The target was the cellobiose-specific IIA component of a PTS system from the Terrabacteria group, possibly a single domain of it: MEEEKSPMTGMTQEEKDEYVMGKAMDIIMGSGDARLHASKAMDHIAKGELDEAKAELKEADKLQAEAHNVQTEMIQGDIRGGDEKMGYYVLFAHAQDTLMTIQVEINMTKSMLKIAKNYEKRLADLEAKVQG

The starting binder was a 124-residue nanobody: DVQLVESGGGLVQPGGSLRLSCAASGFTSNNKLLSWFRQAPGKEREFIGAISISDSKTFYAVSEKGRFTISRDNSKNTLYLQMNSLRPEDTAVYYCAALVTPEGLHGFGLTLYWGQGTLVTVSS

In silico complex, binder last:
């Protein structure tokens, strides 16, 4: 019998349930960690610490991408069907909602950083002219 | 306010057993799961398992199944982690966490509230 790469191949329904719910917890933890860094980035932006904000957003992106990969693998497995069909789990649905909401927070924080950098540059240019 | 206080950590010899407790207070209808995580020195925090508040069903990370058992005393709002056949690699800070849905008009997403953790050292 050829061994499939999916960990779900050959699992009982109880094992599948636990596997899917554990993956949901992984997504929630990873996205929550990413949210912490996005929140720190926004705090830095508010203080004009734009390099620090950029660094926090890079870490947020890394953690969010890892959480998103978990969700993507589960969805691709469900589309393939067979042993990889997971069905509906309320916790996994909530994990996906959490992932998507946090992605919006990261995207908005990135937009705020771009706006802040633009205005900081314009203010610096104006200040140089006034002092000249 | 949800408050989580872990206890029961300490030094234990390899092959030994230990029971961790998490006293949880301030529960509301928005609390969904009580869970255990751990973080070994120099490693990422990892999920151990959880118990559903509504039906007391448990689920575990596949790698931890068989040695660890999660249970709950509903009358005391206390979560337990029974750890058997302990090994040095089980040395970690063990965290209790509550998974909640925020209340109010802007409440969505899930949030993990963390206890401060309890240290378990497995060493001869």
């Amino acid at each position: 019998m050829e061994e499939e790469k999916s960990p779900m191949t050959g699992m009982t329904q109880e094992e599948k349930d636990e596997y899917v719910m554990g993956k949901a917890m992984d997504i929630i933890m990873g996205s929550g960690d990413a949210r912490l860094h996005a929140s720190k980035a926004m705090d830095h932006i508010a203080k004009g610490e734009l390099d620090e904000a950029k660094a926090e957003l890079k870490e947020a992106d890394k953690l969010q991408a890892e959480a998103h990969n978990v969700q993507t693998e589960m969805i691709q497995g469900d589309i393939r069907g067979g042993d990889e069909k997971m069905g509906y789990y309320v916790l996994f649905a909530h994990a996906q909602d959490t992932l998507m909401t946090i992605q919006v927070e990261i995207n908005m924080t990135k937009s705020m950083l771009k706006i802040a950098k633009n205005y900081e540059k314009r203010l610096a240019d104006l200040e140089a002219k006034v002092q000249g | 306010d949800v408050q989580l206080v872990e206890s029961g950590g300490g030094l234990v010899q390899p092959g030994g057993s230990l029971r961790l407790s998490c006293a949880a207070s301030g529960f509301t209808s928005n609390n969904k799961l009580l869970s255990w995580f751990r973080q070994a020195p120099g490693k990422e925090r990892e999920f151990i398992g959880a118990i559903s508040i509504s039906d007391s069903k448990t689920f575990y990370a596949v790698s931890e199944k068989g040695r660890f058992t999660i249970s709950r005393d509903n009358s005391k709002n206390t979560l337990y982690l029974q750890m058997n056949s302990l090994r040095p690699e089980d040395t970690a800070v063990y965290y209790c966490a509550a998974l909640v849905t925020p209340e109010g008009l802007h409440g969505f997403g899930l949030t993990l509230y963390w206890g401060q953790g309890t240290l378990v050292t497995v060493s001869s």

The site was almost entirely helical, with target methionines M21, M25 and M29 alongside I28, H94, T98, T101 and the charged E18, R35 and E105. Numbering runs sequentially along each chain, with no antibody scheme. All structures and outcomes here were computed, and none was measured. Each round was built on the incumbent, the best design so far, and compared with it.

Round 1 made the replacement L99H in CDR3, and the modelled interface deteriorated. A hydrophobic side chain became a polar ring, but neither the start nor the variant could be placed reliably on the target, so no contact explained the loss.

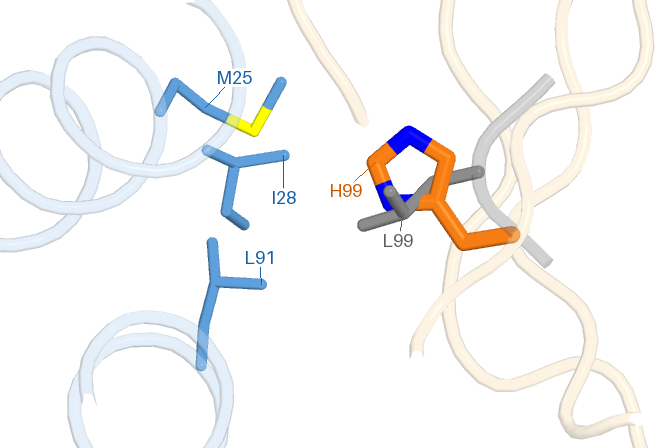
L99H with target M25, I28 and L91, showing the old side chain in gray, the new one in orange and target residues in blue. These views use one predicted model apiece and draw its polar contacts as dashes; only those that persist from model to model count as bonds in the text.

In round 2, F59I in CDR2 was expected to hurt. Isoleucine kept the hydrophobic character but gave up the flat aromatic face. That face may have mattered, though both poses were too uncertain to show how.

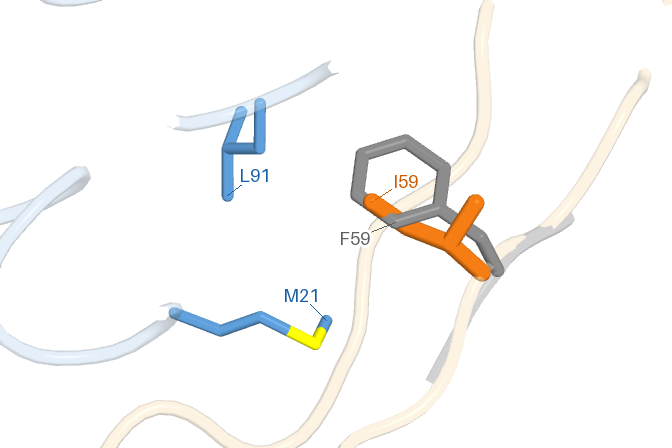
F59I with target M21 and L91, the old binder laid onto the new pose.

Round 3, T58G/L112H, left the prediction about level. CDR2 lost a small polar side chain and CDR3 exchanged leucine for a more polar ring, with no dependable pose in which to judge either.

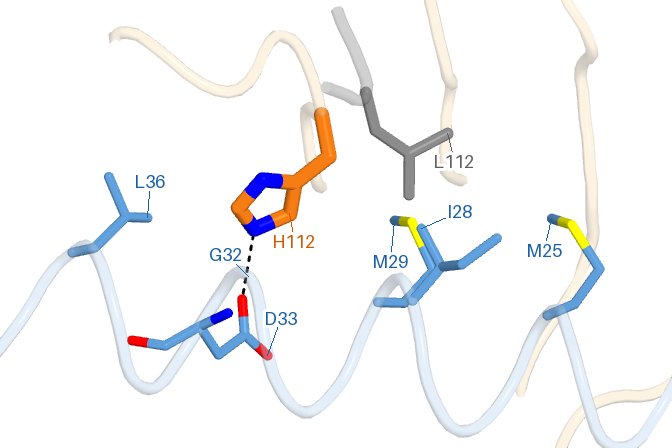
L112H with target M25, I28, M29, G32, D33 and L36.

With S29F/L34M/T111Y in round 4, the modelled interface deteriorated. The replacements added aromatic bulk to CDR1 and CDR3 and a flexible methionine to CDR1. The binder's placement remained unresolved, and their effects could not be separated.

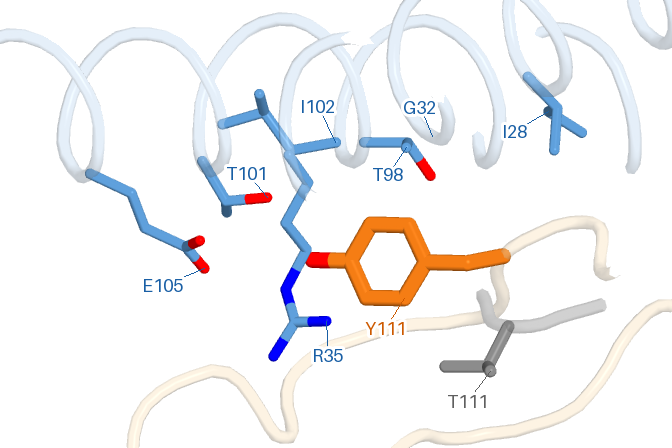
T111Y with target residues including I28, R35, T98 and E105.

L33M, in round 5, made no appreciable difference to the prediction. This conservative exchange of hydrophobic side chains in CDR1 left the pose unsettled, and the start remained the incumbent.

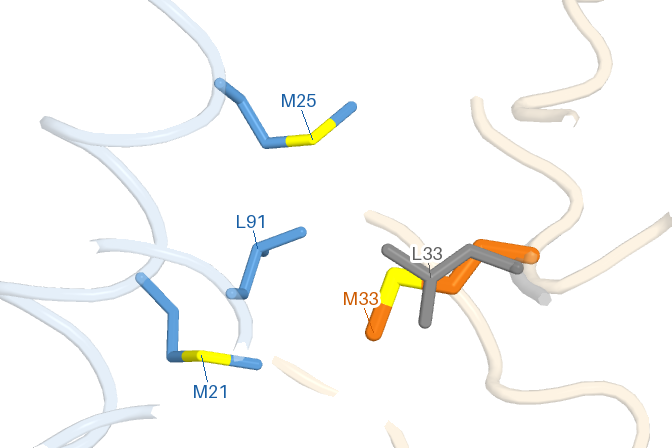
L33M with target M21, M25 and L91.

Round 6 introduced T101E in the binder's CDR3, and the modelled interface improved. The nanobody now had an interpretable pose, yet its E101 made no consistent contact with the target. The carboxylate may have acted through loop shape or overall charge, but the contacts gave no explanation. T101E was carried forward.

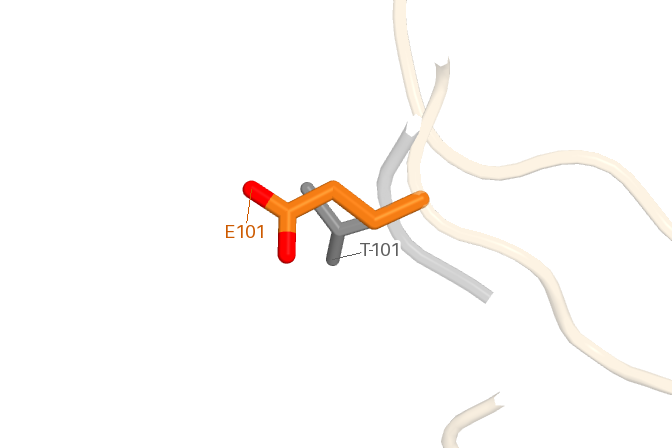
The binder's T101E, with no target residue close enough to be drawn.

Round 7 combined S35Y/F108E/L110Q and was expected to hurt greatly. In the incumbent, binder S35 grazed target M25, while binder F108 rested against target T101 and made a backbone hydrogen bond to R35. Binder L110 lay against target I28 and H94, with a backbone hydrogen bond to T98. The variant had no reliable pose. Crowding at binder position 35 and the loss of two hydrophobic side chains were both plausible causes.

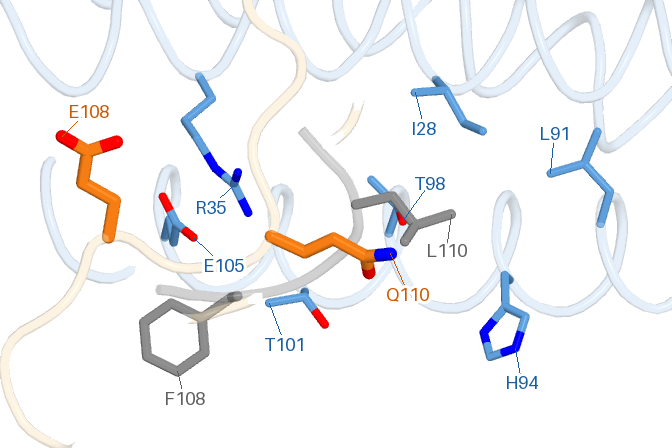
L110Q and F108E with target residues including I28, R35, H94, T98 and T101, the variant laid onto the earlier pose.

In round 8, H106F/G109I made the modelled interface deteriorate. Binder H106 had lacked a steady partner, and G109 had only brushed target R35, T98 and T101. With both CDR3 positions larger and more hydrophobic, the pose became uncertain, leaving the cause unclear.

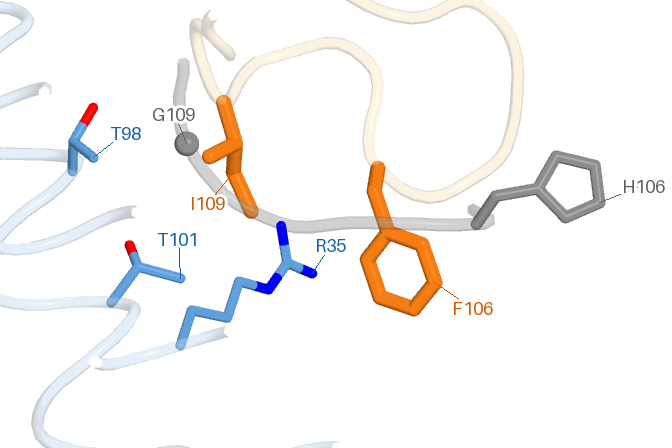
G109I and H106F with target R35, T98 and T101.

S35W stood alone in round 9, and the modelled interface deteriorated sharply. The binder's small CDR1 serine had just reached target M25, and with tryptophan there the nanobody lost its defined placement. This suggested little room at position 35, consistent with the tyrosine variant of round 7.

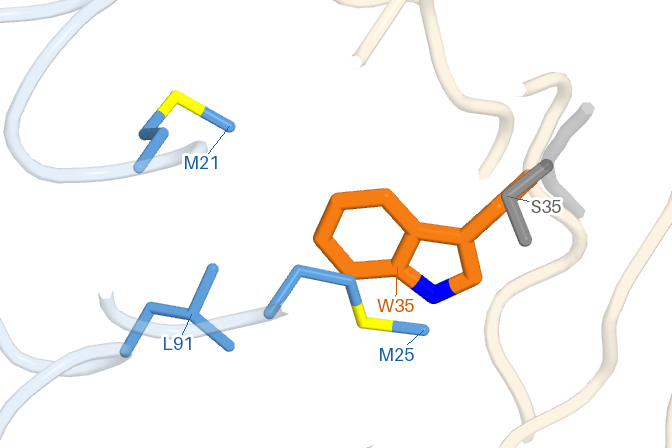
S35W with target M21, M25 and L91.

Round 10, S35I/F59R/L112V, was expected to hurt badly. Binder F59 had covered target E18, M21, M25 and L91, and binder L112 had leaned on target I28 and M29. No trustworthy pose remained. Enlarging position 35, putting a charge on a largely nonpolar patch and shortening the leucine could each have contributed.

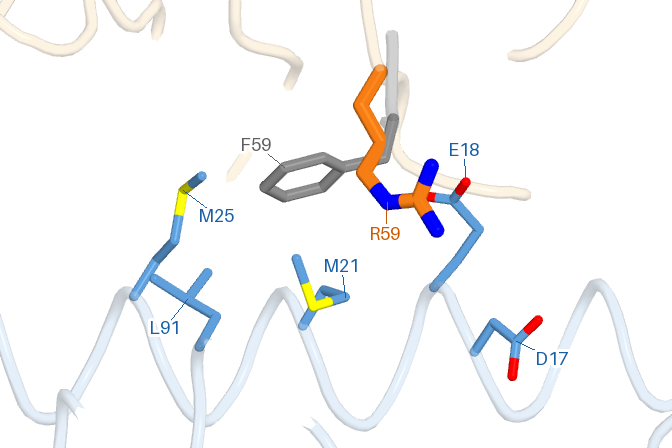
F59R with target D17, E18, M21, M25 and L91.

Under F108Y/T111D/L112V in round 11, the modelled interface deteriorated steeply. Binder T111 had hydrogen-bonded to target R35, and although aspartate can pair with arginine, the variant gave no credible pose to support such a pairing. The hydroxyl added to binder F108 and the shorter reach at 112 may also have disturbed packing.

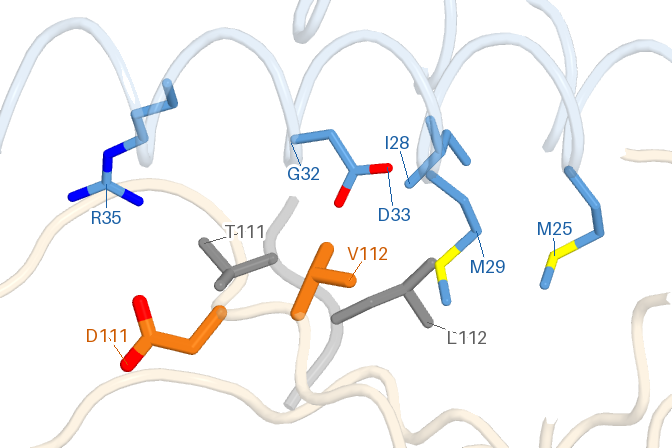
L112V and T111D with target residues including I28, M29, D33 and R35.

Round 12 made P102E/G109I/L112F in CDR3, and the modelled interface improved. Binder I109 packed against target R35, T98 and T101, which glycine had only skimmed. Binder F112 kept the leucine's contacts with target I28 and M29 and added M25. Binder E102 lightly touched target R35, whereas proline had had no regular partner.

Elsewhere, binder L33 gained packing on target M25 and binder L105 on target E105, while binder F37 and K65 lost theirs on target M25 and E18, respectively. Fuller hydrophobic coverage probably helped, though no replacement was isolated, and G109I had also been part of the unfavorable pair in round 8. All three entered the incumbent.

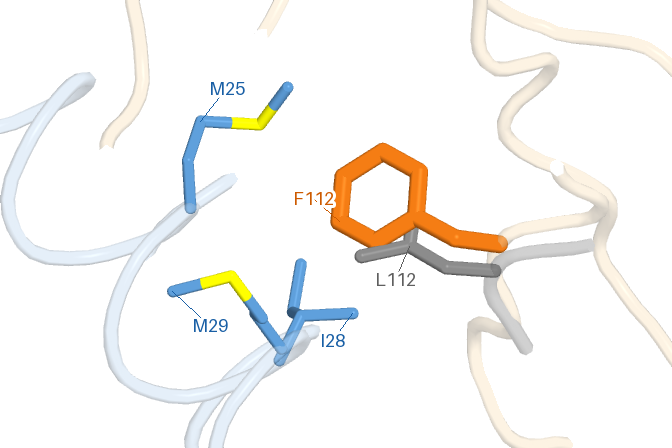
L112F with target M25, I28 and M29.

F59Y/I109V/F112L, in round 13, was expected to hurt. Each position lost a target partner: Y59 kept M21 but not E18, V109 kept T98 and T101 but not R35, and L112 no longer reached M25. Binder F37 and F47 gained methionine contacts, but binder L33 left target M25, and binder K65 lost salt bridges to target E14 and E18. The smaller side chains at 109 and 112 plausibly covered the site less well, although the tyrosine could have shared the blame.

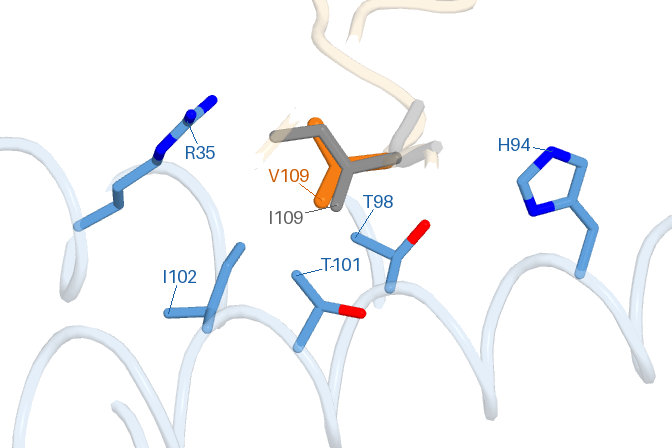
I109V with target R35, H94, T98, T101 and I102.

With H106F/F108L in round 14, the modelled interface improved. Binder H106 had by then made glancing contact with target T101, whereas F106 settled against target V104, E105 and M108. Binder L108 grazed target T101, where F108 had no longer held a steady contact, and binder Y60 gained a backbone hydrogen bond to target E18. The phenyl ring likely suited the nonpolar valine and methionine, but round 8 suggested that any benefit depended on the surrounding loop. Both replacements were kept.

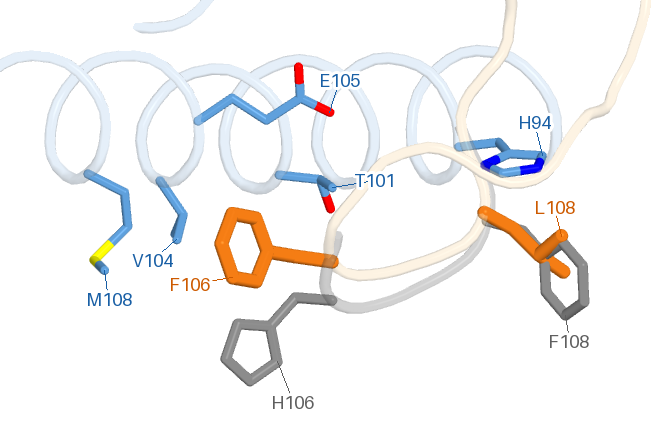
H106F and F108L with target H94, T101, V104, E105 and M108.

Round 15 tested I109T, and the modelled interface deteriorated. Threonine still packed against target R35, T98 and T101 and added a hydrogen bond to R35. Binder E101 gained contact with target H94, but binder L105 lost its backbone hydrogen bond to target E105. The new interactions apparently did not repay that loss and the smaller nonpolar surface.

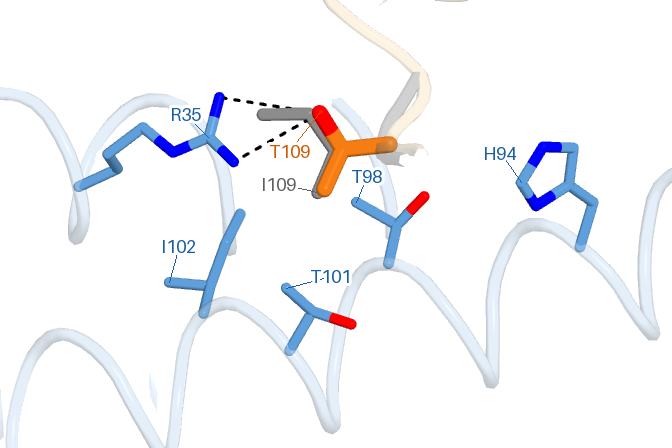
I109T with target R35, H94, T98, T101 and I102.

In round 16, F59K was expected to hurt severely. The binder's ring had spanned target E18, M21 and M25, while lysine only brushed target E14. Binder L33 lost target M25, binder Y60 lost its hydrogen bond, and binder F47 shifted from target G22 to M21. Despite the acidic neighbors, this position seemed to need aromatic packing more than positive charge, in keeping with the earlier isoleucine and arginine variants.

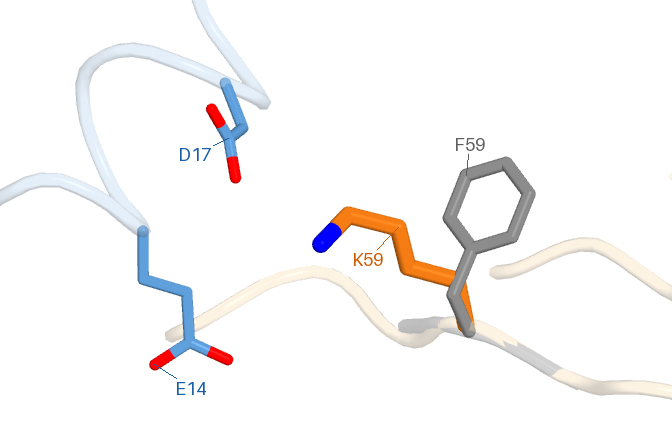
F59K with target E14 and D17, the old binder laid onto the new pose.

Round 17 brought G104P/L105I/F112R, and the modelled interface deteriorated greatly. Binder G104 had skimmed target R35 and E105, and binder L105 had held that glutamate through packing and a backbone hydrogen bond. The variant could not be positioned with confidence. Proline and a beta-branched neighbor may have strained the loop, while arginine brought charge to a position that had faced target M25, I28 and M29.

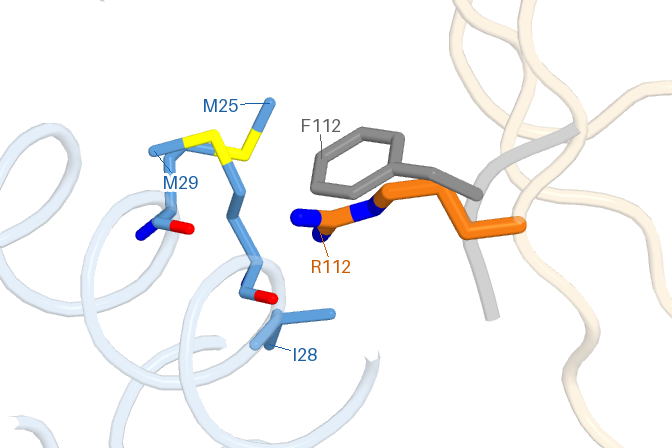
F112R with target M25, I28 and M29, the variant laid onto the earlier pose.

The best design overall came from round 14 and carried T101E/P102E/H106F/F108L/G109I/L112F. Its modelled interface was far better than the start's and was predicted with moderate confidence. Its sequence was: DVQLVESGGGLVQPGGSLRLSCAASGFTSNNKLLSWFRQAPGKEREFIGAISISDSKTFYAVSEKGRFTISRDNSKNTLYLQMNSLRPEDTAVYYCAALVEEEGLFGLILTFYWGQGTLVTVSS

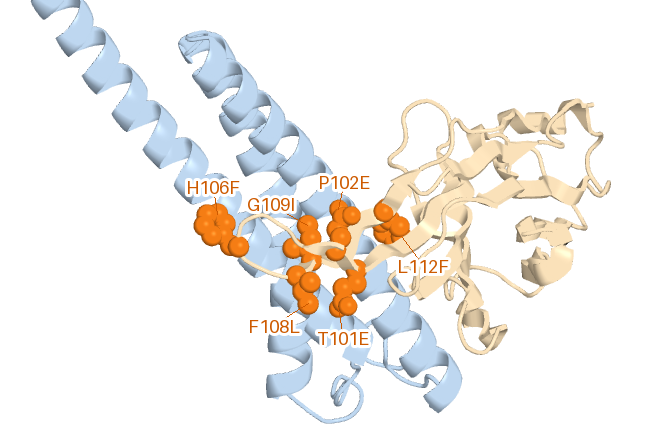
The whole final complex, with the target in pale blue, the binder in pale orange and side chains that differ from the start as orange spheres.

The predictions favored broad hydrophobic cover of the target's methionine-rich helical surface. Binder position 59 did best as phenylalanine over target E18, M21 and M25, and 109 as isoleucine against target R35, T98 and T101. On evidence from combined replacements, phenylalanine also suited 112, over target M25, I28 and M29, and 106, beside target V104 and M108. Binder L105 and L110 paired packing with backbone hydrogen bonds, supported by L33, L99 and framework residues F37, R45, F47, Y60, V62 and W114. Glutamate was favored at binder 101 without a clear contact to explain it. The predictions argued against bulk at binder 35, losing the ring at 59 and a smaller polar residue at 109, and less certainly against charged or polar replacements at 108 and 110 or arginine at 112.